Side-chain swaps in a minibinder against uroporphyrinogen-III synthase

The binder covers a broad surface of Vagococcus uroporphyrinogen-III synthase, made mostly of loops and helices that mix nonpolar, polar and charged residues. Every structure and outcome here comes from a computer prediction, with nothing measured at the bench.

Target sequence: MLKTILYTREHSCPEVIKQQFLKKEMLIKEIPLITTVPVEWQLEEESFDWVFFTSANTVKFLDNRFDLTKYKIASIGNKTTEALLKRGLKVDFQPTHAVAECMSQEWLELNQEKKDQTIFLPNSVLARNIIPKELENHHHHVIEKHIYQTIFPEQSRKALKLVFQENRIKDVMVSSPSIWHHFYEVAKEEQVDLSQWQIYSIGPITTKAVEASNEQVFKQAEVYDMAHLYQEVMKEIE

Starting binder, 68 residues: MFEKFSMEERIFIAIELAYLIEKNGNDPELVKLYQAFLSSLDGLSEEVKRILKEQGLDPDDDFDDLLF

A model of the two together, with the target as the first chain:
């Protein structure tokens, strides 16, 4: 029976990576420990000048109650713009850097001769409050609504419990503190001895989250991205 | 308050607060504290960009939920 490692990211492991692991006699088991879901929200105002998209998730989860062609559209960055273009929408503004400071500063410069514009800002509770603060300081009205959030999927929680109970898989890749926290929750519930696990971390902040739980990372990727995390695991197979 | 914390510490604390917010049903006091730490960051800072890249969080990539 081939050795198996848990893959815990929201989006599926690339097929080319699965084949590289299989060539080294290792299987990948996908148990996504985070997912993004819509949140119930209400809106009393229906008239906007602009809609600000600060995430591809906003594009994904903003429902069809709006005809978005009626509004000017601002996009934070390339990935969000791609999502908007795939929906057949034009982007009227994108900042030179994909950060809230640049988006607010450059939008205000573009609109310096206007005031009292109304901006719809659908996002998550975790979004920084820079954009609404800066725009309101310059006499614009921001209507912020939380329309999505990241959760621990119940199906994955159950699947992970079975992995622990079966007590055969002892290898996991963790690519964020949130993924680690969800993994650790279930391990604690199941009273698992994690000292027998090989925990592979994408980088220092994820390692710090593991260590804050009084657990140890087996290996940390040398460069802090998924490509190097895969390489780190494959080095240890040999 | 925030002068006591390096940019790395502020980012880590904010990320840990994000988990607590999830676990506690978007508790307004936790959200307030989270926003205080995030508002203390300069997203245009080369130090902040470097730290995010070291964590696999490239601000020129799609990490919308943490810094935008």
């Amino acid at each position: 029976m081939l050795k198996t490692i848990l893959y815990t990211r929201e989006h599926s492991c690339p097929e080319v990576i699965k084949q590289q692991f299989l060539k080294k006699e290792m299987l990948i088991k996908e148990i996504p420990l985070i997912t993004t879901v819509p949140v119930e929200w209400q809106l009393e105002e229906e008239s906007f000048d602009w809609v600000f998209f600060t995430s591809a998730n906003t594009v994904k989860f903003l429902d069809n109650r709006f005809d978005l062609t009626k509004y000017k559209i601002a996009s934070i960055g390339n990935k969000t713009t791609e999502a908007l273009l795939k929906r057949g929408l034009k982007v009227d503004f994108q900042p030179t850097h994909a950060v809230a400071e640049c988006m607010s500063q450059e939008w205000l410069e573009l609109n310096q001769e206007k005031k009292d514009q109304t901006i719809f800002l659908p996002n998550s509770v975790l979004a920084r409050n820079i954009i609404p603060k800066e725009l309101e300081n310059h006499h614009h009205h921001v209507i912020e609504k939380h329309i999505y959030q990241t959760i621990f999927p119940e199906q994955s929680r159950k699947a992970l419990k079975l992995v622990f109970q079966e007590n055969r898989i002892k290898d996991v890749m963790v690519s964020s503190p949130s993924i680690w926290h969800h993994f650790y929750e279930v391990a604690k519930e199941e009273q698992v001895d994690l000292s027998q696990w090989q925990i592979y971390s994408i980088g220092p902040i994820t390692t710090k989250a593991v260590e804050a739980s009084n657990e140890q990372v087996f290996k940390q990727a040398e460069v802090y991205d998924m490509a190097h995390l895969y390489q780190e695991v494959m080095k240890e197979i040999e | 308050m925030f002068e006591k914390f390096s940019m790395e510490e502020r980012i880590f604390i904010a990320i840990e607060l994000a988990y607590l917010i999830e676990k506690n049903g978007n508790d307004p006091e936790l959200v307030k504290l989270y926003q205080a730490f995030l508002s203390s960051l300069d997203g245009l800072s080369e130090e902040v960009k470097r730290i995010l890249k070291e964590q696999g969080l490239d601000p020129d990539d799609d990490f919308d939920d943490l810094l935008f």

Each mutant is made from, and compared with, the best design so far, called the parent sequence. Its swaps are carried forward only if it outperforms that parent.

Problem: What happens on changing binder glutamate 54 to aspartate, in the third helix?

Solution: The mutant ties with the parent sequence in silico. Both side chains rest against target Tyr224, so shortening the acid preserves its charge and its partner.

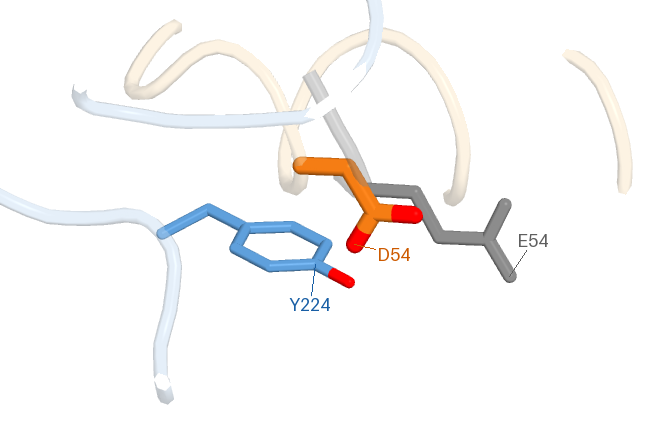
Glutamate 54 to aspartate beside target Tyr224, with the old side chain gray, the new one orange and the target blue. Dashes in these pictures mark polar contacts in a single prediction; some don't hold up in repeat predictions, and the text doesn't count them.

Problem: How does tyrosine 19 to valine fare in the binder's first helix?

Solution: Predicted performance hardly moves. Tyrosine lies against target His181 and His182 and hydrogen-bonds to Glu185. Valine loses that bond but touches target Ser178 and His181, and new contacts elsewhere may make up the difference.

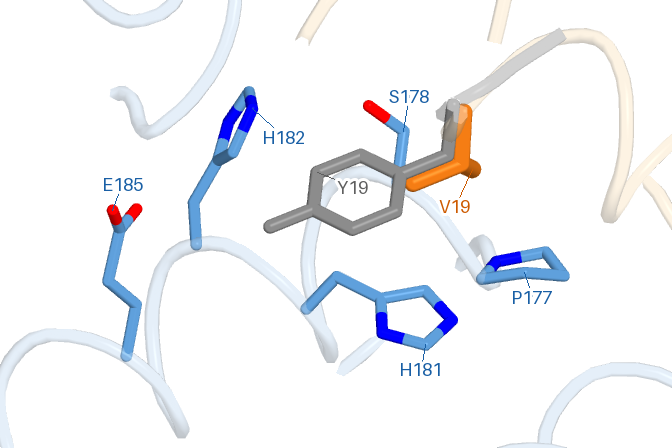
Tyrosine 19 to valine, with target Ser178, His181, His182 and Glu185.

Problem: What about alanine 18 to leucine with tyrosine 34 to leucine, in the binder's first and second helices?

Solution: This pair underperforms badly in silico. Both original residues touch target Leu126, and the tyrosine also hydrogen-bonds to its backbone. The mutant cannot be placed reliably on the target, so crowding and a lost bond are only possible causes, and neither swap can be singled out.

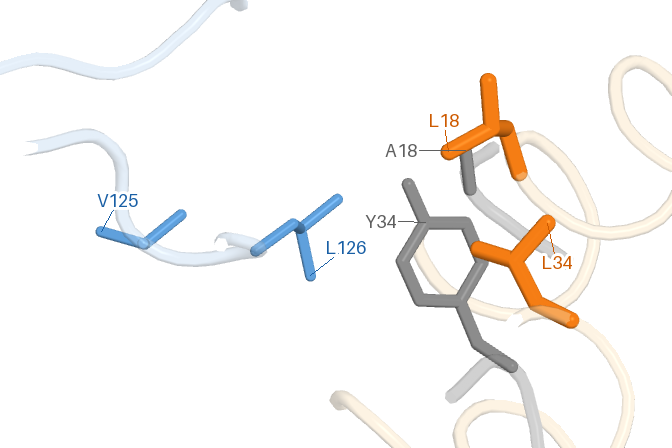
Alanine 18 to leucine and tyrosine 34 to leucine, with target Val125 and Leu126.

Problem: What does binder glutamate 54 to isoleucine do?

Solution: It leaves the computed result about level. Isoleucine keeps the contact with target Tyr224 and also reaches Pro204 and Ile205. A nonpolar side chain suits those neighbours, yet the added packing brings no clear benefit.

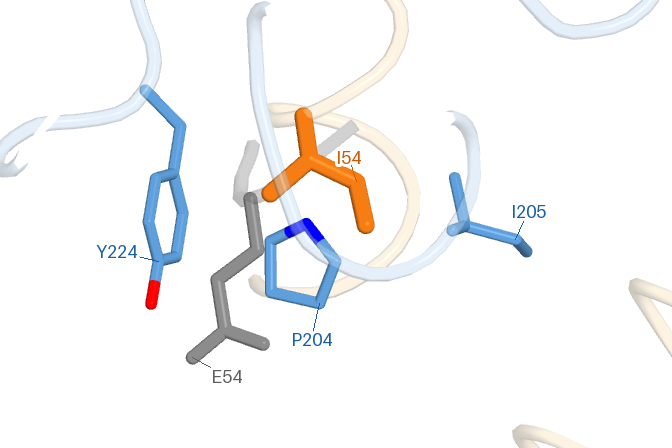
Glutamate 54 to isoleucine near target Pro204, Ile205 and Tyr224, with the old binder laid onto the new pose.

Problem: What follows from binder tyrosine 34 to valine plus glycine 43 to tryptophan, in the loop after the second helix?

Solution: In silico, the mutant underperforms by a wide margin. Valine loses the tyrosine's hold on target Leu126. Glycine's backbone hydrogen bond to target Glu101 also disappears, tryptophan only grazes the surface, and the binder shifts. Either swap could be responsible.

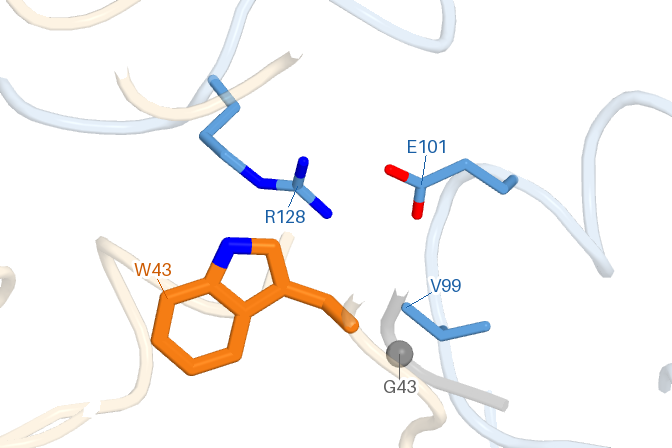
Glycine 43 to tryptophan, with target Val99, Glu101 and Arg128.

Problem: How do valine 31 to phenylalanine and lysine 53 to phenylalanine fare, in the binder's second and third helices?

Solution: Together they roughly match the parent sequence in silico. Binder position 31 trades target Val125 for neighbouring Leu126. At binder position 53, lysine only brushes target Tyr224 and phenylalanine finds no lasting partner, so little seems to be at stake there.

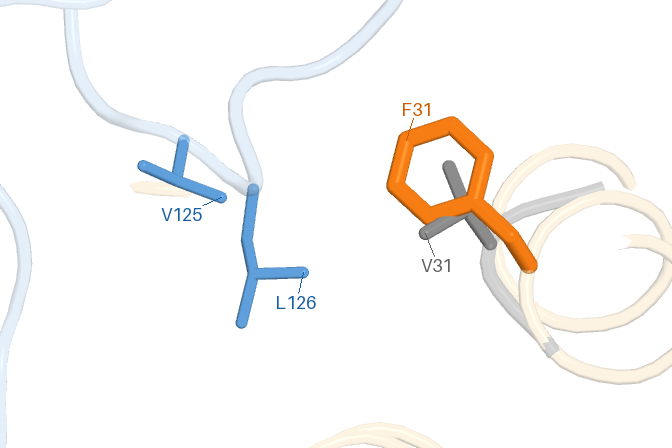
Valine 31 to phenylalanine, with target Val125 and Leu126.

Problem: What comes of lysine 53 to arginine with phenylalanine 68 to tyrosine, at the binder's C-terminus?

Solution: The prediction is essentially unchanged. Arginine, like lysine, skims target Tyr224. Phenylalanine scarcely reaches target Arg128, whereas tyrosine, in a shifted pose, settles against Thr54, Ile76, Ala98 and Val99 and hydrogen-bonds to the Ala98 backbone. Losses elsewhere may offset these gains.

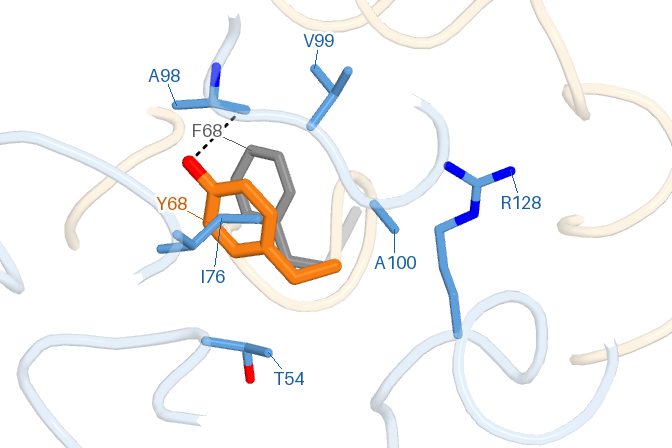
Phenylalanine 68 to tyrosine, with target Thr54, Ile76, Ala98 and Val99.

Problem: And binder phenylalanine 68 to asparagine?

Solution: This mutant outperforms in silico and becomes the parent sequence. In place of a loosely engaged ring, the small amide hydrogen-bonds to the backbone of target Thr54 and touches Ile76. The pose shifts, with binder Asp42 forming a salt bridge to target Arg128 and binder Gln35 gaining a hydrogen bond to target Asn129. The tyrosine mutant also has that salt bridge and the Ile76 contact, so the new hydrogen bonds are the likelier explanation.

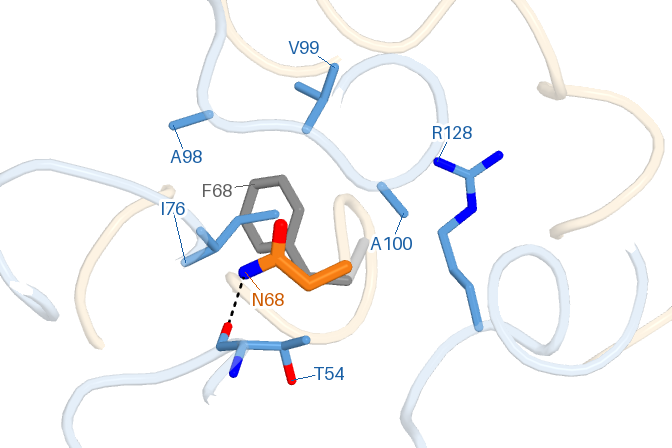
Phenylalanine 68 to asparagine, with target Thr54, Ile76 and Arg128.

Problem: What is the effect of phenylalanine 12 to tyrosine in the binder's first helix?

Solution: The two designs come out even in silico. Either ring lies against target Lys208 and Ala209, and the added hydroxyl finds no hydrogen-bond partner on the target.

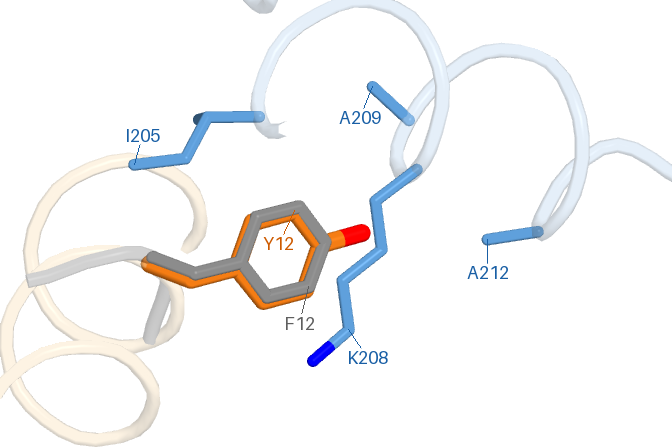
Phenylalanine 12 to tyrosine, with target Ile205, Lys208 and Ala209.

Problem: How does binder asparagine 68 to isoleucine compare?

Solution: It underperforms the parent sequence in silico. Isoleucine touches target Thr54, but its side chain cannot hydrogen-bond to the backbone there, and the Ile76 contact goes. The binder shifts and loses its salt bridge to target Arg128. This supports the idea that a well-placed polar group anchors the tail.

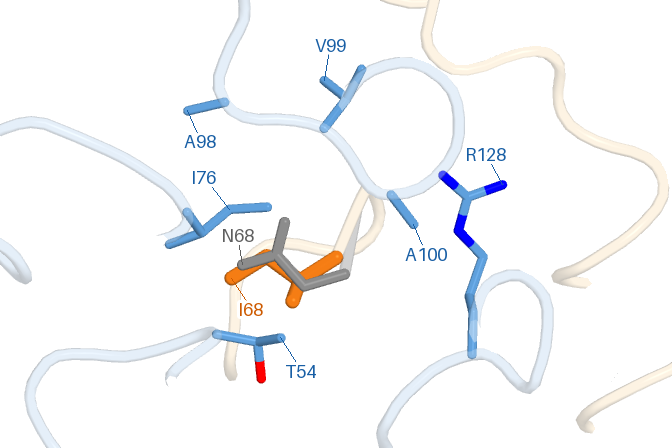
Asparagine 68 to isoleucine, with target Thr54, Ile76 and Arg128.

Problem: What happens with aspartate 65 to glutamate and leucine 67 to methionine, both in the binder's tail?

Solution: The combination underperforms in silico. Aspartate hydrogen-bonds to target Ser124 and nestles against Leu126 and Ala127, while the longer glutamate turns to Tyr148. Methionine keeps leucine's backbone bonds to target Ala100 and Arg128 and adds packing against the latter. The pose shifts and the Arg128 salt bridge breaks, though the swaps' separate roles remain unknown.

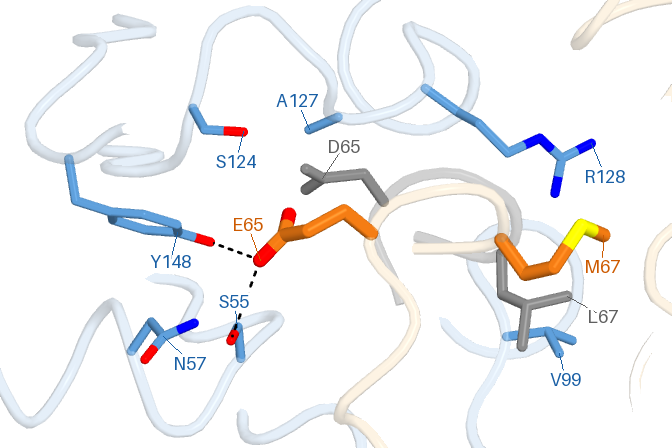
Aspartate 65 to glutamate and leucine 67 to methionine, with target Ser124, Ala127, Arg128 and Tyr148.

Problem: What about aspartate 42 to glycine with proline 59 to alanine, in the binder's loops?

Solution: Against the parent sequence, this mutant underperforms in silico. Glycine removes a negative charge near target Glu101 but gives up the salt bridge to Arg128. Proline has no stable target partner, and alanine only grazes target Arg9. The lost charge pair or floppier loops could explain the decline.

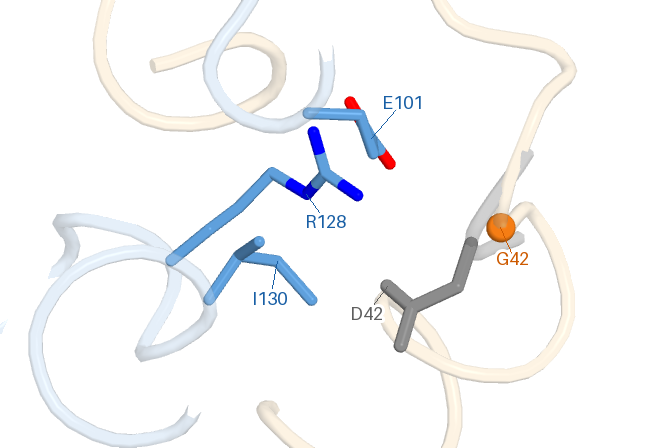
Aspartate 42 to glycine, with target Glu101, Arg128 and Ile130.

Problem: How does the binder's first helix take isoleucine 11 to threonine with tyrosine 19 to leucine?

Solution: The mutant underperforms severely in silico. In the parent, isoleucine lightly touches target Ile205, while tyrosine engages His181, His182 and Glu185. No trustworthy pose emerges for the mutant. Since valine is tolerated at binder position 19 in the starting design, losing the tyrosine need not be the whole cause.

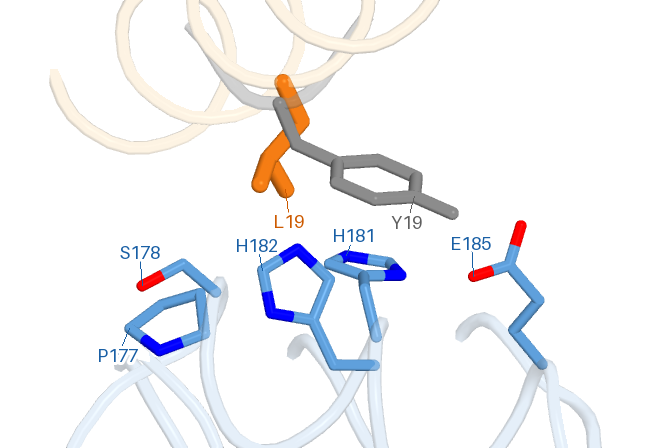
Tyrosine 19 to leucine, with target His181, His182 and Glu185.

Problem: What if binder phenylalanine 12 to tyrosine is paired with glutamine 55 to asparagine, in the third helix?

Solution: The pair outperforms in silico, and both swaps enter the parent sequence. Tyrosine keeps the ring's contacts with target Lys208 and Ala209. Asparagine retains glutamine's packing against target Ile205 and the hydrogen bond to its backbone, but leaves Pro204. The tyrosine swap alone is neutral, which points to asparagine, by itself or in combination. A shorter amide may hold the same bond with less flexibility.

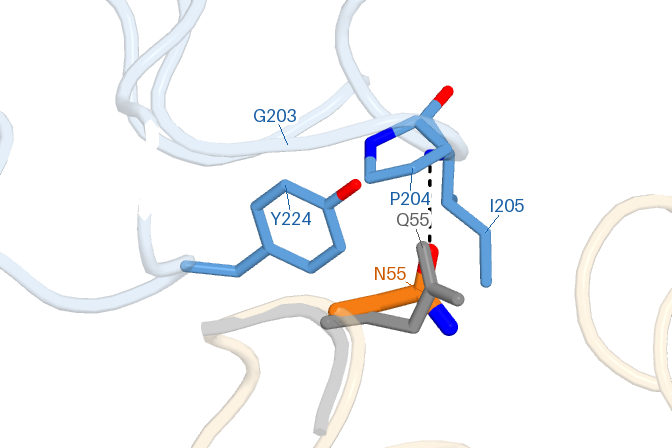
Glutamine 55 to asparagine, with target Pro204, Ile205 and Tyr224.

Problem: What does binder tyrosine 34 to phenylalanine do?

Solution: It underperforms heavily in silico. Removing just the hydroxyl eliminates the hydrogen bond to the backbone of target Leu126, and the ring now hardly meets that residue. Binder Ala18 loses its contact there too. The hydroxyl probably pins this region in place, consistent with both double mutants that replace this tyrosine.

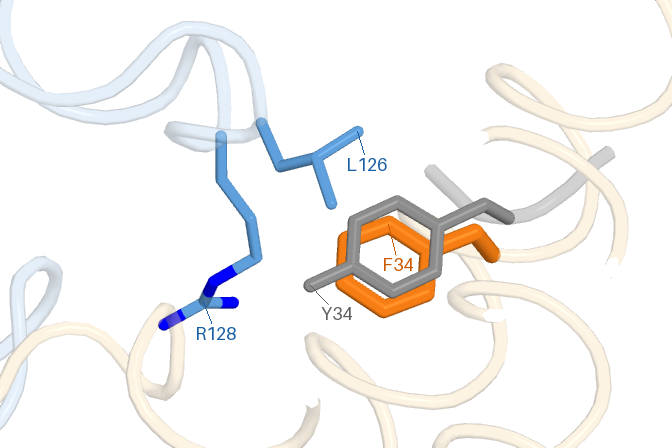
Tyrosine 34 to phenylalanine, with target Leu126 and Arg128.

The best design carries phenylalanine 12 to tyrosine, glutamine 55 to asparagine and phenylalanine 68 to asparagine. It far outperforms the starting binder in silico, and its interface is predicted with confidence.

Final sequence: MFEKFSMEERIYIAIELAYLIEKNGNDPELVKLYQAFLSSLDGLSEEVKRILKENGLDPDDDFDDLLN

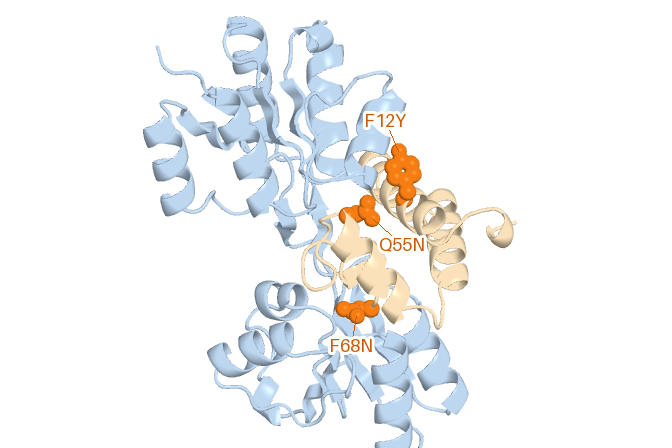
The final complex, with the target pale blue, the binder pale orange and side chains that differ from the start as orange spheres.

What does this target want from a binder? The predictions favor side chains that hydrogen-bond to its exposed backbone: binder Tyr34 to target Leu126, binder Asn68 to target Thr54, and binder Asn55 to target Ile205. Less certainly, since the evidence comes from paired swaps, they favor short acids at binder positions 42 and 65, facing target Arg128 and Ser124.

Binder position 12 accepts either phenylalanine or tyrosine, and positions 31, 53 and 54 tolerate the swaps tried. The predictions argue against removing the hydroxyl of binder Tyr34, putting a purely nonpolar residue at position 68, or combining threonine at 11 with leucine at 19. On this surface, they favor well-placed polar groups over simply adding nonpolar contact.